The starting design is an 85-residue helical minibinder that rests its first and third helices against a PRC-barrel domain-containing protein from a Syntrophomonadaceae bacterium.

Target: MKSRRLIGLPVIDQHRGTMLGRVIDIIISPRLQVEGLLIGGRGGKRFLLMDHLTIGQDAILVNDPRGLKKVKNGEHPTRIKDRMGLLVVDRDGRELGVVSDLVVEPESKAVQGIEISSGLIKDFIDGRSEVPLDRVDNIGQETMVLNSEEGQT

Starting design: SFDLEKMPPEDRVKFLIKLALFLGDYYSTEVLEGKASPEELKTIFNLFVASYKLLKSVKKEFGVDIDISEVDKEYDFVVDLYKRQ

Backbone model:
Amino acid sequence: MKSRRLIGLPVIDQHRGTMLGRVIDIIISPRLQVEGLLIGGRGGKRFLLMDHLTIGQDAILVNDPRGLKKVKNGEHPTRIKDRMGLLVVDRDGRELGVVSDLVVEPESKAVQGIEISSGLIKDFIDGRSEVPLDRVDNIGQETMVLNSEEGQT
Amino acid sequence: SFDLEKMPPEDRVKFLIKLALFLGDYYSTEVLEGKASPEELKTIFNLFVASYKLLKSVKKEFGVDIDISEVDKEYDFVVDLYKRQ
């Protein structure tokens, strides 16, 4: 699934059937794995670790609402939006497009790949590209470098 | 030049499915990135809704028997997402 599908999902206490809030952002590691979800609701922003949730079809399910932690001022974990729009190049320096999303496997919650946008017209005609995460060699501040397709390391 | 009304109705439905899914994906991508203005998001949303309404209209008018349940689900998702902006 594309990680943008997580934005706006209700977060449900599975035990009580109550709504705890909604997903407002996605928190990622330097290696592009999802560490958790930023949840908006009554009482402000809260953080929910991926290990404490289940991705359902139409909701995020939580067995223990104590897993939602308040976000302290001055904490600045990497948000997915901080990595969107990175220029994607191969090892030969060819521009492939920009990072537009991450591909998440819903059951394992692992990021399996990245989505690459090549602009509105090309995206409409041909769709967006997806590459496996093991092709990502280096992630800089403005660029992402991919390994060769034939030389998958 | 491209003219949608000159396409056979079945091909018009297929094109409008593709357009609606693309605009829905575009909208949710812009929300994820968080860089679009409220006015830009509203414009993309209106284009998405217009494409969906046109799809439903053409399908009904010409009796086109193509499954659009994927687009119906996308419509529900994008509308819900828009209401939260």
């Amino acid at each position: 699934m594309k990680s943008r599908r997580l934005i706006g999902l209700p977060v449900i206490d599975q035990h009580r059937g109550t709504m705890l809030g909604r997903v407002i952002d996605i928190i990622i590691s330097p290696r592009l794995q999802v560490e958790g979800l930023l949840i908006g609701g009554r009482g402000g922003k809260r953080f929910l670790l991926m290990d404490h949730l289940t991705i359902g079809q139409d909701a995020i399910l939580v067995n223990d609402p104590r897993g939602l932690k308040k976000v302290k001022n001055g904490e600045h974990p990497t948000r997915i939006k901080d990595r969107m729009g990175l220029l994607v190049v191969d090892r030969d320096g060819r521009e492939l497009g920009v990072v537009s999303d991450l591909v998440v496997e819903p059951e394992s919650k692992a990021v399996q790949g990245i989505e690459i946008s090549s602009g509105l017209i090309k995206d409409f005609i041909d769709g967006r590209s997806e590459v496996p995460l093991d092709r990502v060699d280096n992630i800089g501040q403005e660029t992402m470098v991919l390994n060769s397709e034939e030389g998958q390391t | 030049s491209f003219d949608l009304e000159k396409m056979p109705p079945e091909d018009r439905v297929k094109f409008l499915i593709k357009l609606a899914l693309f605009l829905g994906d575009y909208y949710s991508t812009e929300v994820l990135e968080g860089k679009a203005s409220p006015e830009e998001l509203k414009t993309i949303f209106n284009l998405f809704v217009a494409s969906y309404k046109l799809l439903k209209s053409v399908k009904k008018e010409f009796g086109v028997d193509i499954d659009i349940s994927e687009v119906d689900k996308e419509y529900d998702f994008v509308v819900d997402l828009y209401k939260r902006q």

Binder helix 1 covers the target's L120 and F124, then runs past R4 toward I80 and M84. Helix 3 meets the target's R5, I7 and R22. Every structure and binding effect described here is computed, not measured. Substitutions are always in the binder, and each design is compared with the reference, the best design so far.

## Design 1

K35 grazes target M84, and F77 lies against target R5. Is K35W with F77D a gain-of-affinity pair?

Prediction: No, affinity falls sharply. No reliable bound arrangement emerges. Losing the ring against R5 may matter, but neither substitution is tested alone.

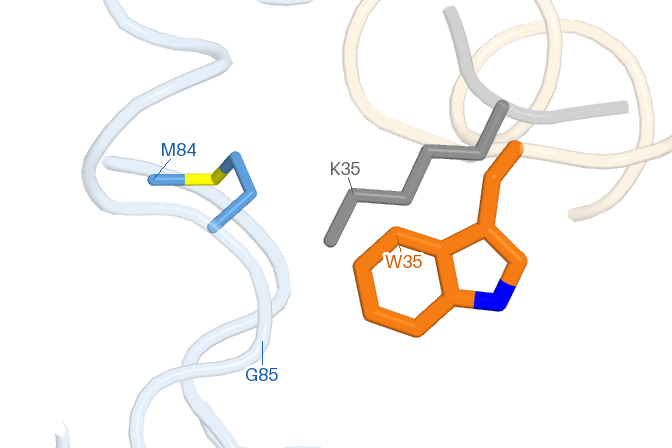
K35W overlaid on the reference pose near target M84 and G85, with the old side chain gray, the new one orange and target residues blue. Throughout, dashed lines are the polar contacts of just the one model drawn; the description keeps to bonds found in a majority of the models.

## Design 2

R84 presses against target R22, another positive side chain. Is the R84F variant worth synthesizing for tighter binding?

Prediction: Yes, likely worth it, and it becomes the reference. F84 contacts target G8, R22 and I24, probably replacing charge repulsion with broad nonpolar packing.

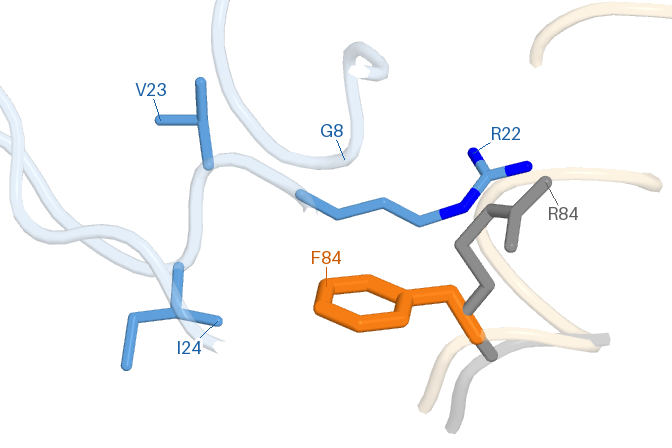
R84F beside target G8, R22, V23 and I24.

## Design 3

L32 nestles among target R4, I7, I80, M84 and D101, while I44 makes no lasting contact. Would you expect L32H with I44V to help engagement?

Prediction: No, they should greatly hinder it. H32 hydrogen-bonds to target S3 and D101 but loses I7. This partly greasy site may suit a polar ring poorly, though I44V could contribute.

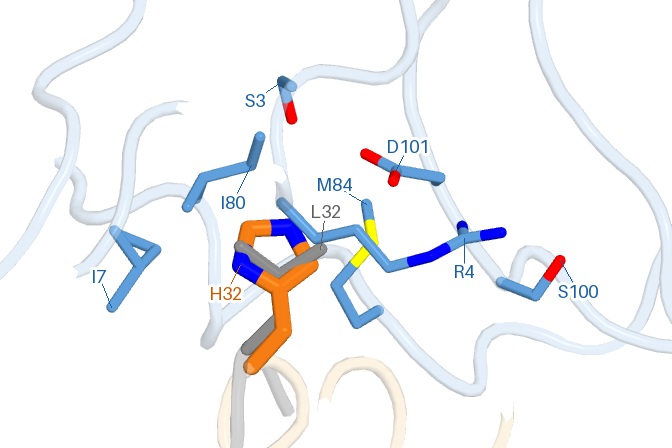
L32H among target S3, R4, I7, I80, M84 and D101.

## Design 4

E33 touches target M84, and E61 lies off the interface. Is E33M with E61K a gain-of-affinity pair?

Prediction: Yes, affinity improves, giving a new reference. M33 still touches M84, and binder D25 gains a salt bridge to target R128, though it also nears the like-charged E115. Removing a charge beside M84 may help, but the credit cannot be divided.

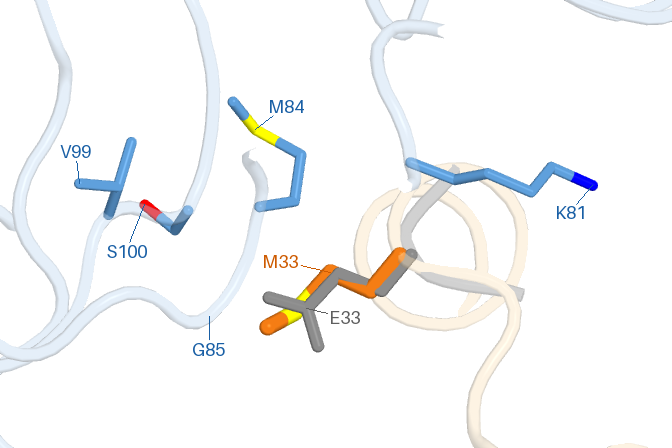
E33M near target K81, M84 and S100.

## Design 5

Y26 contacts target L120, and S28 contacts target R4. Is the Y26H, S28R variant worth synthesizing?

Prediction: Probably not; binding looks unchanged. Both contacts persist, and R28 sits near the positive target R5. Small gains and losses elsewhere may cancel.

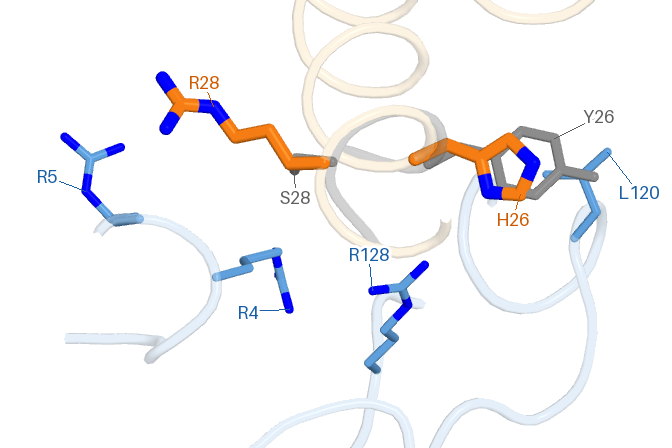
S28R and Y26H with target R4, R5, L120 and R128.

## Design 6

K18 leans on target F124 and hydrogen-bonds to its backbone, while E74 forms a salt bridge with target R5. Would you expect K18M with E74Y to help engagement?

Prediction: No, they should hinder it severely. M18 only skims F124, Y74 touches R5 without pairing charges, and binder D25 loses its bridge to target R128. Losing these polar anchors is the likely cost.

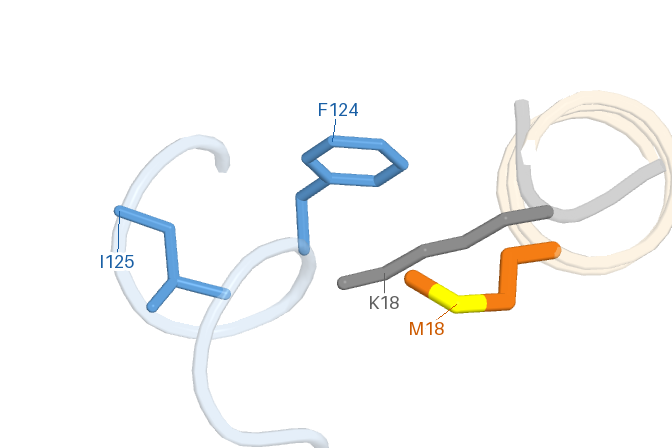
K18M beside target F124 and I125.

## Design 7

Y26 meets target L120, K35 grazes M84, E74 pairs with R5, and F84 covers G8 and R22 through I24. Do Y26W, K35Y, E74V and F84I together raise affinity?

Prediction: No, they reduce it greatly. W26 and Y35 keep similar contacts, but V74 and I84 hardly reach the target, and binder D25 and D80 lose salt bridges. The shorter, branched side chains probably leave helix 3 poorly seated.

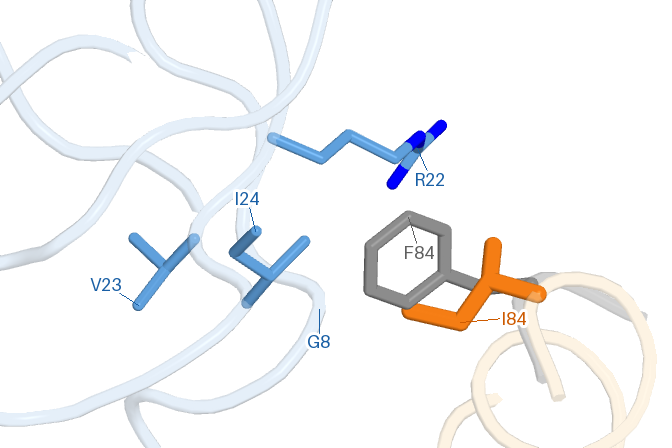
F84I beside target G8, R22, V23 and I24.

## Design 8

D25 forms salt bridges with target R4 and R128, and L81 rests on target I7. Is the D25N, L81I variant worth synthesizing?

Prediction: No, it probably binds worse. Neutral N25 manages only a hydrogen bond to R4, and I81 just brushes I7. Either loss could be responsible.

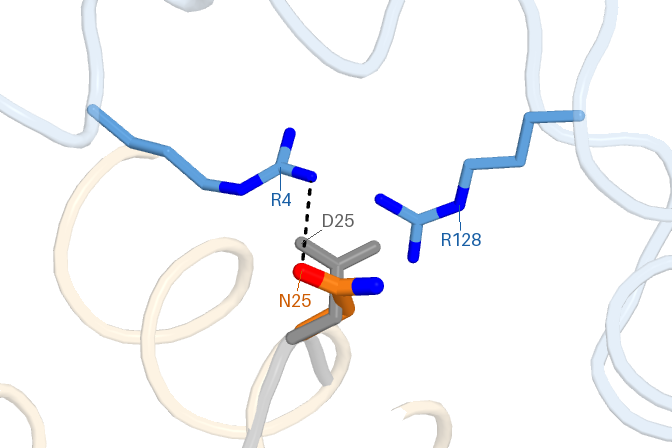
D25N with target R4 and R128.

## Design 9

F15 touches target F124, and F84 spans target G8 and R22 through I24. Would you expect F15H with F84M to help engagement?

Prediction: No, they should hinder it. H15 loses steady contact, M84 on the binder reaches only G8 and R22, and binder D80 loses its bridge to R22. Phenylalanine seems to cover both sites better.

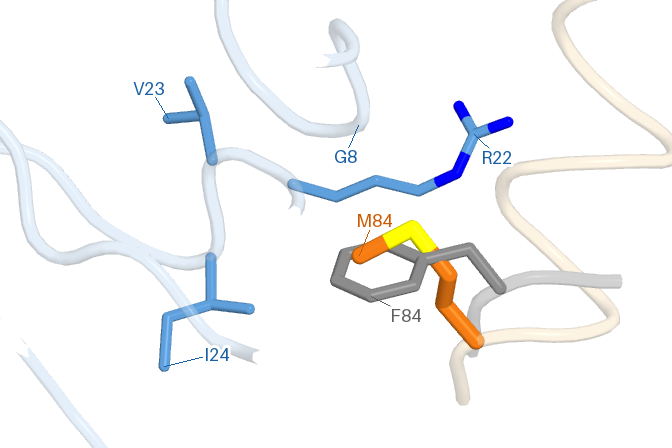
F84M beside target G8, R22, V23 and I24.

## Design 10

F15 and L19 flank target F124, E74 pairs with R5, and F84 lies over G8, R22 and I24. Do F15E, L19E, E74Q and F84D together raise affinity?

Prediction: No, affinity drops steeply, and the binder finds no dependable placement. Charged groups replacing three nonpolar contacts are a plausible cause, along with the neutralized E74.

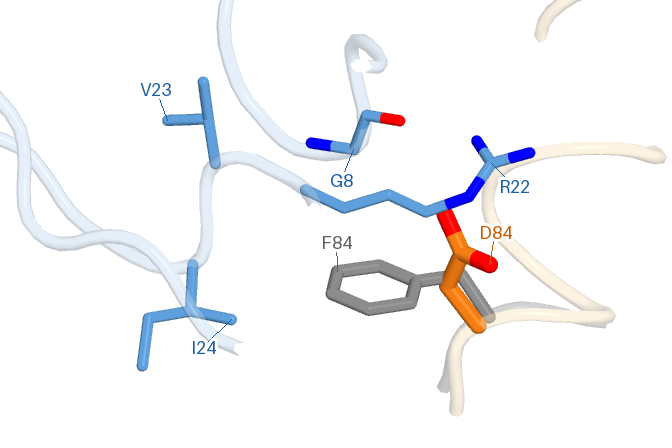
F84D overlaid on the reference pose near target G8, R22, V23 and I24.

## Design 11

Y26 sits against target L120. Is the Y26H variant worth synthesizing?

Prediction: Probably not; binding looks about the same. H26 keeps the contact, so the smaller ring apparently suffices.

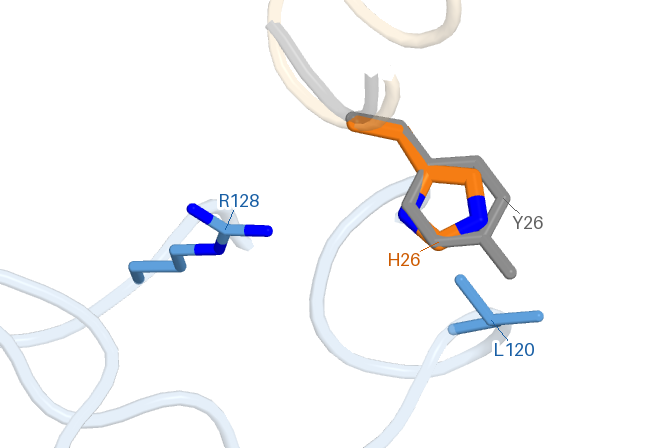
Y26H near target L120 and R128.

## Design 12

Y26 touches target L120, S28 touches R4 and M33 touches M84, while K83 has no steady partner. Would you expect Y26H, S28Q, M33A and K83A to help engagement?

Prediction: Yes, they should help, and this becomes the reference. H26 keeps L120, Q28 adds a hydrogen bond to target R5, A33 skims target K81 and M84, and A83 stays clear. The new bond may explain the gain, though only Y26H, which was neutral, has been tested alone.

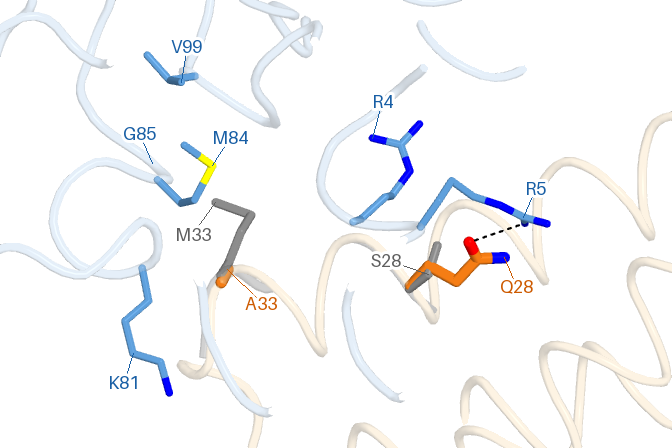
M33A and S28Q with target R4, R5, K81 and M84.

## Design 13

D65 lies in a loop with no lasting target contact. Is D65N a gain-of-affinity substitution?

Prediction: No, affinity is essentially unchanged. N65 also stays clear of the target, so this charge seems unimportant.

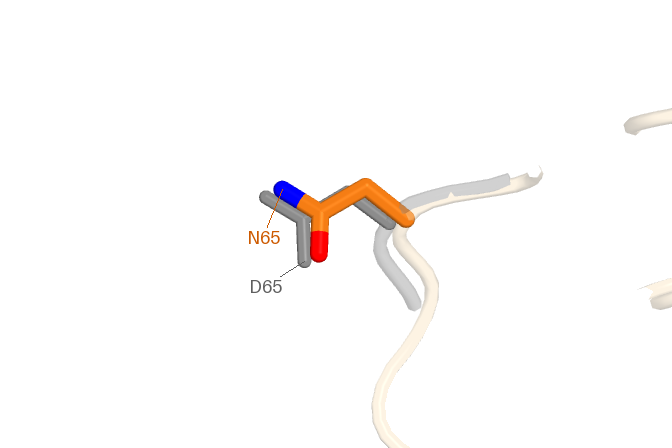
D65N, with no target residue close enough to draw.

## Design 14

S57, in helix 2, has no steady target partner. Is the S57A variant worth synthesizing?

Prediction: Probably not; binding looks unchanged. A57 likewise remains off the interface, which likely explains the lack of effect.

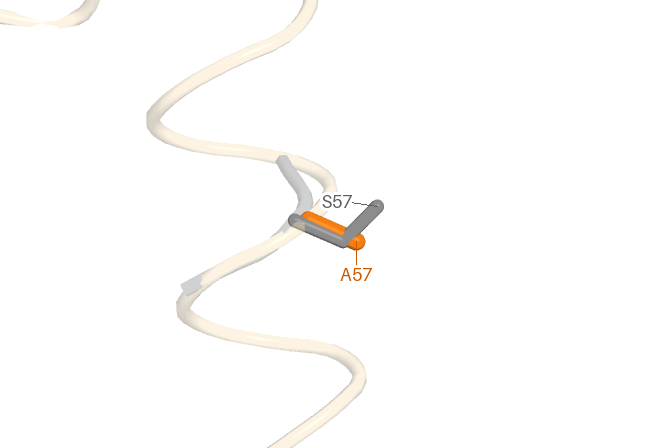
S57A, with no target residue near enough to show.

## Design 15

F22 lies across target L120, D123 and F124. Would you expect F22I to help engagement?

Prediction: No, it should hinder engagement. I22 keeps D123 and F124 but loses L120, suggesting that isoleucine is too short to span the patch.

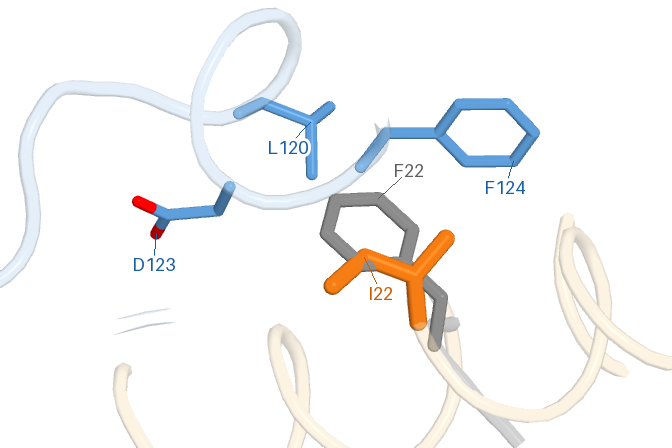
F22I against target L120, D123 and F124.

## Design 16

F22 covers that same patch, and V31 brushes target I7. Is F22Y with V31T a gain-of-affinity pair?

Prediction: No, it reduces affinity. Y22 keeps its contacts and adds a hydrogen bond to the backbone of target L120, while T31 still brushes I7. The contacts do not explain the loss, though partly burying new hydroxyls could be costly.

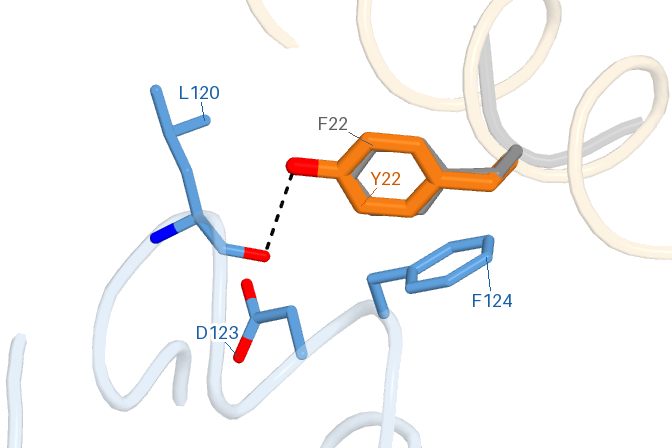
F22Y against target L120, D123 and F124.

## Design 17

L19 touches target F124, Q28 meets R4 and bonds to R5, L32 sits among R4, I7, I80, M84 and D101, and A33 skims K81 and M84. Is the L19F, Q28N, L32I, A33S variant worth synthesizing?

Prediction: No, it probably binds worse. F19 and S33 keep their contacts, but N28 loses the R5 bond and I32 retains only R4 and I80. Glutamine's reach and leucine's shape may both matter.

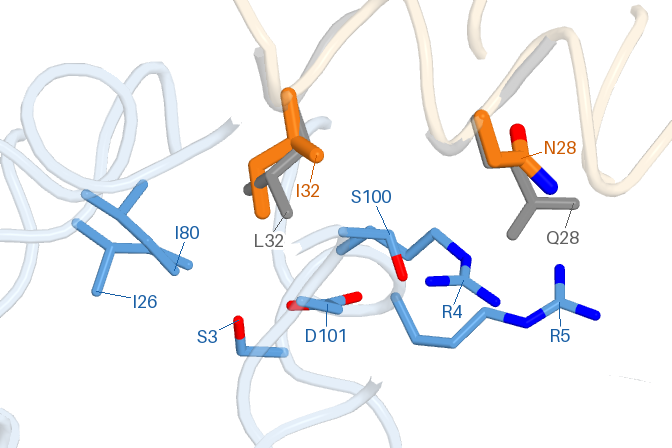
L32I and Q28N near target R4, R5, I80 and D101.

## Design 18

L32 occupies its site by target I7 and I80, K35 hydrogen-bonds to the backbone of target M84, and E74 and F77 hold target R5. Would you expect L32G, K35I, E74M and F77D to help engagement?

Prediction: No, they should hinder it greatly, and no trustworthy complex forms in the model. Removing so many anchors at once is probably too much.

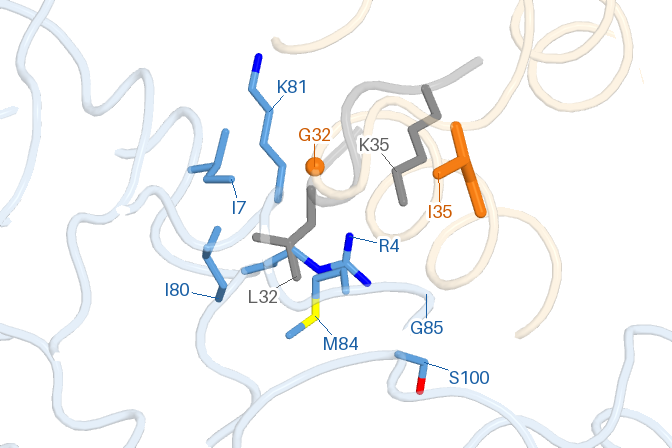
L32G and K35I near target R4, I7, I80 and M84.

## What this target wants

Design 12 is the best overall, predicted to bind far better than the start through a confidently modelled interface. Relative to the start, it carries Y26H, S28Q, E33A, E61K, K83A and R84F.

Final design: SFDLEKMPPEDRVKFLIKLALFLGDHYQTEVLAGKASPEELKTIFNLFVASYKLLKSVKKKFGVDIDISEVDKEYDFVVDLYAFQ

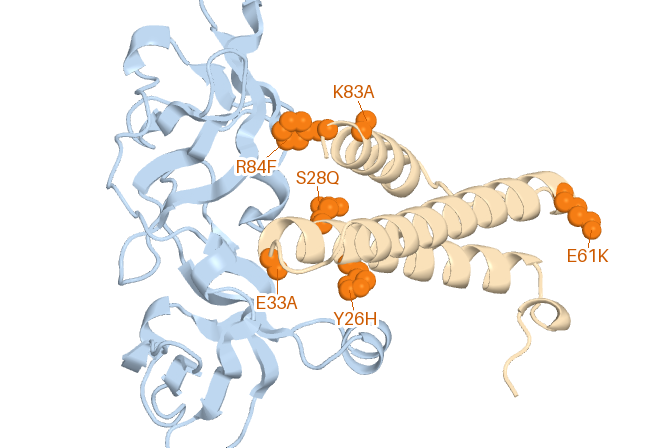
The final complex, with the target pale blue, the binder pale orange and side chains that differ from the start as orange spheres.

The predictions favor nonpolar cover at three sites: binder F15, L19 and F22 around target F124 and L120; binder L32 among target I7, I80 and M84, with L81 also on I7; and binder F84 over target G8, R22 and I24. Single substitutions support phenylalanine at 22 and 84, while most other preferences are inferred from combined changes.

The target's arginines favor acidic partners: binder D25 for R4 and R128, E74 for R5, and D80 for R22. Binder Q28 and F77 add a hydrogen bond and a ring against R5, and K18 bonds to the backbone of target F124. Position 26 accepts tyrosine or histidine, position 33 can be small, and the changes tried at 57 and 65 make little difference.

The predictions argue against a positive charge at binder position 84, neutralizing the acidic anchors, and putting polar or poorly fitting side chains into the nonpolar sites, even when they bring a new hydrogen bond.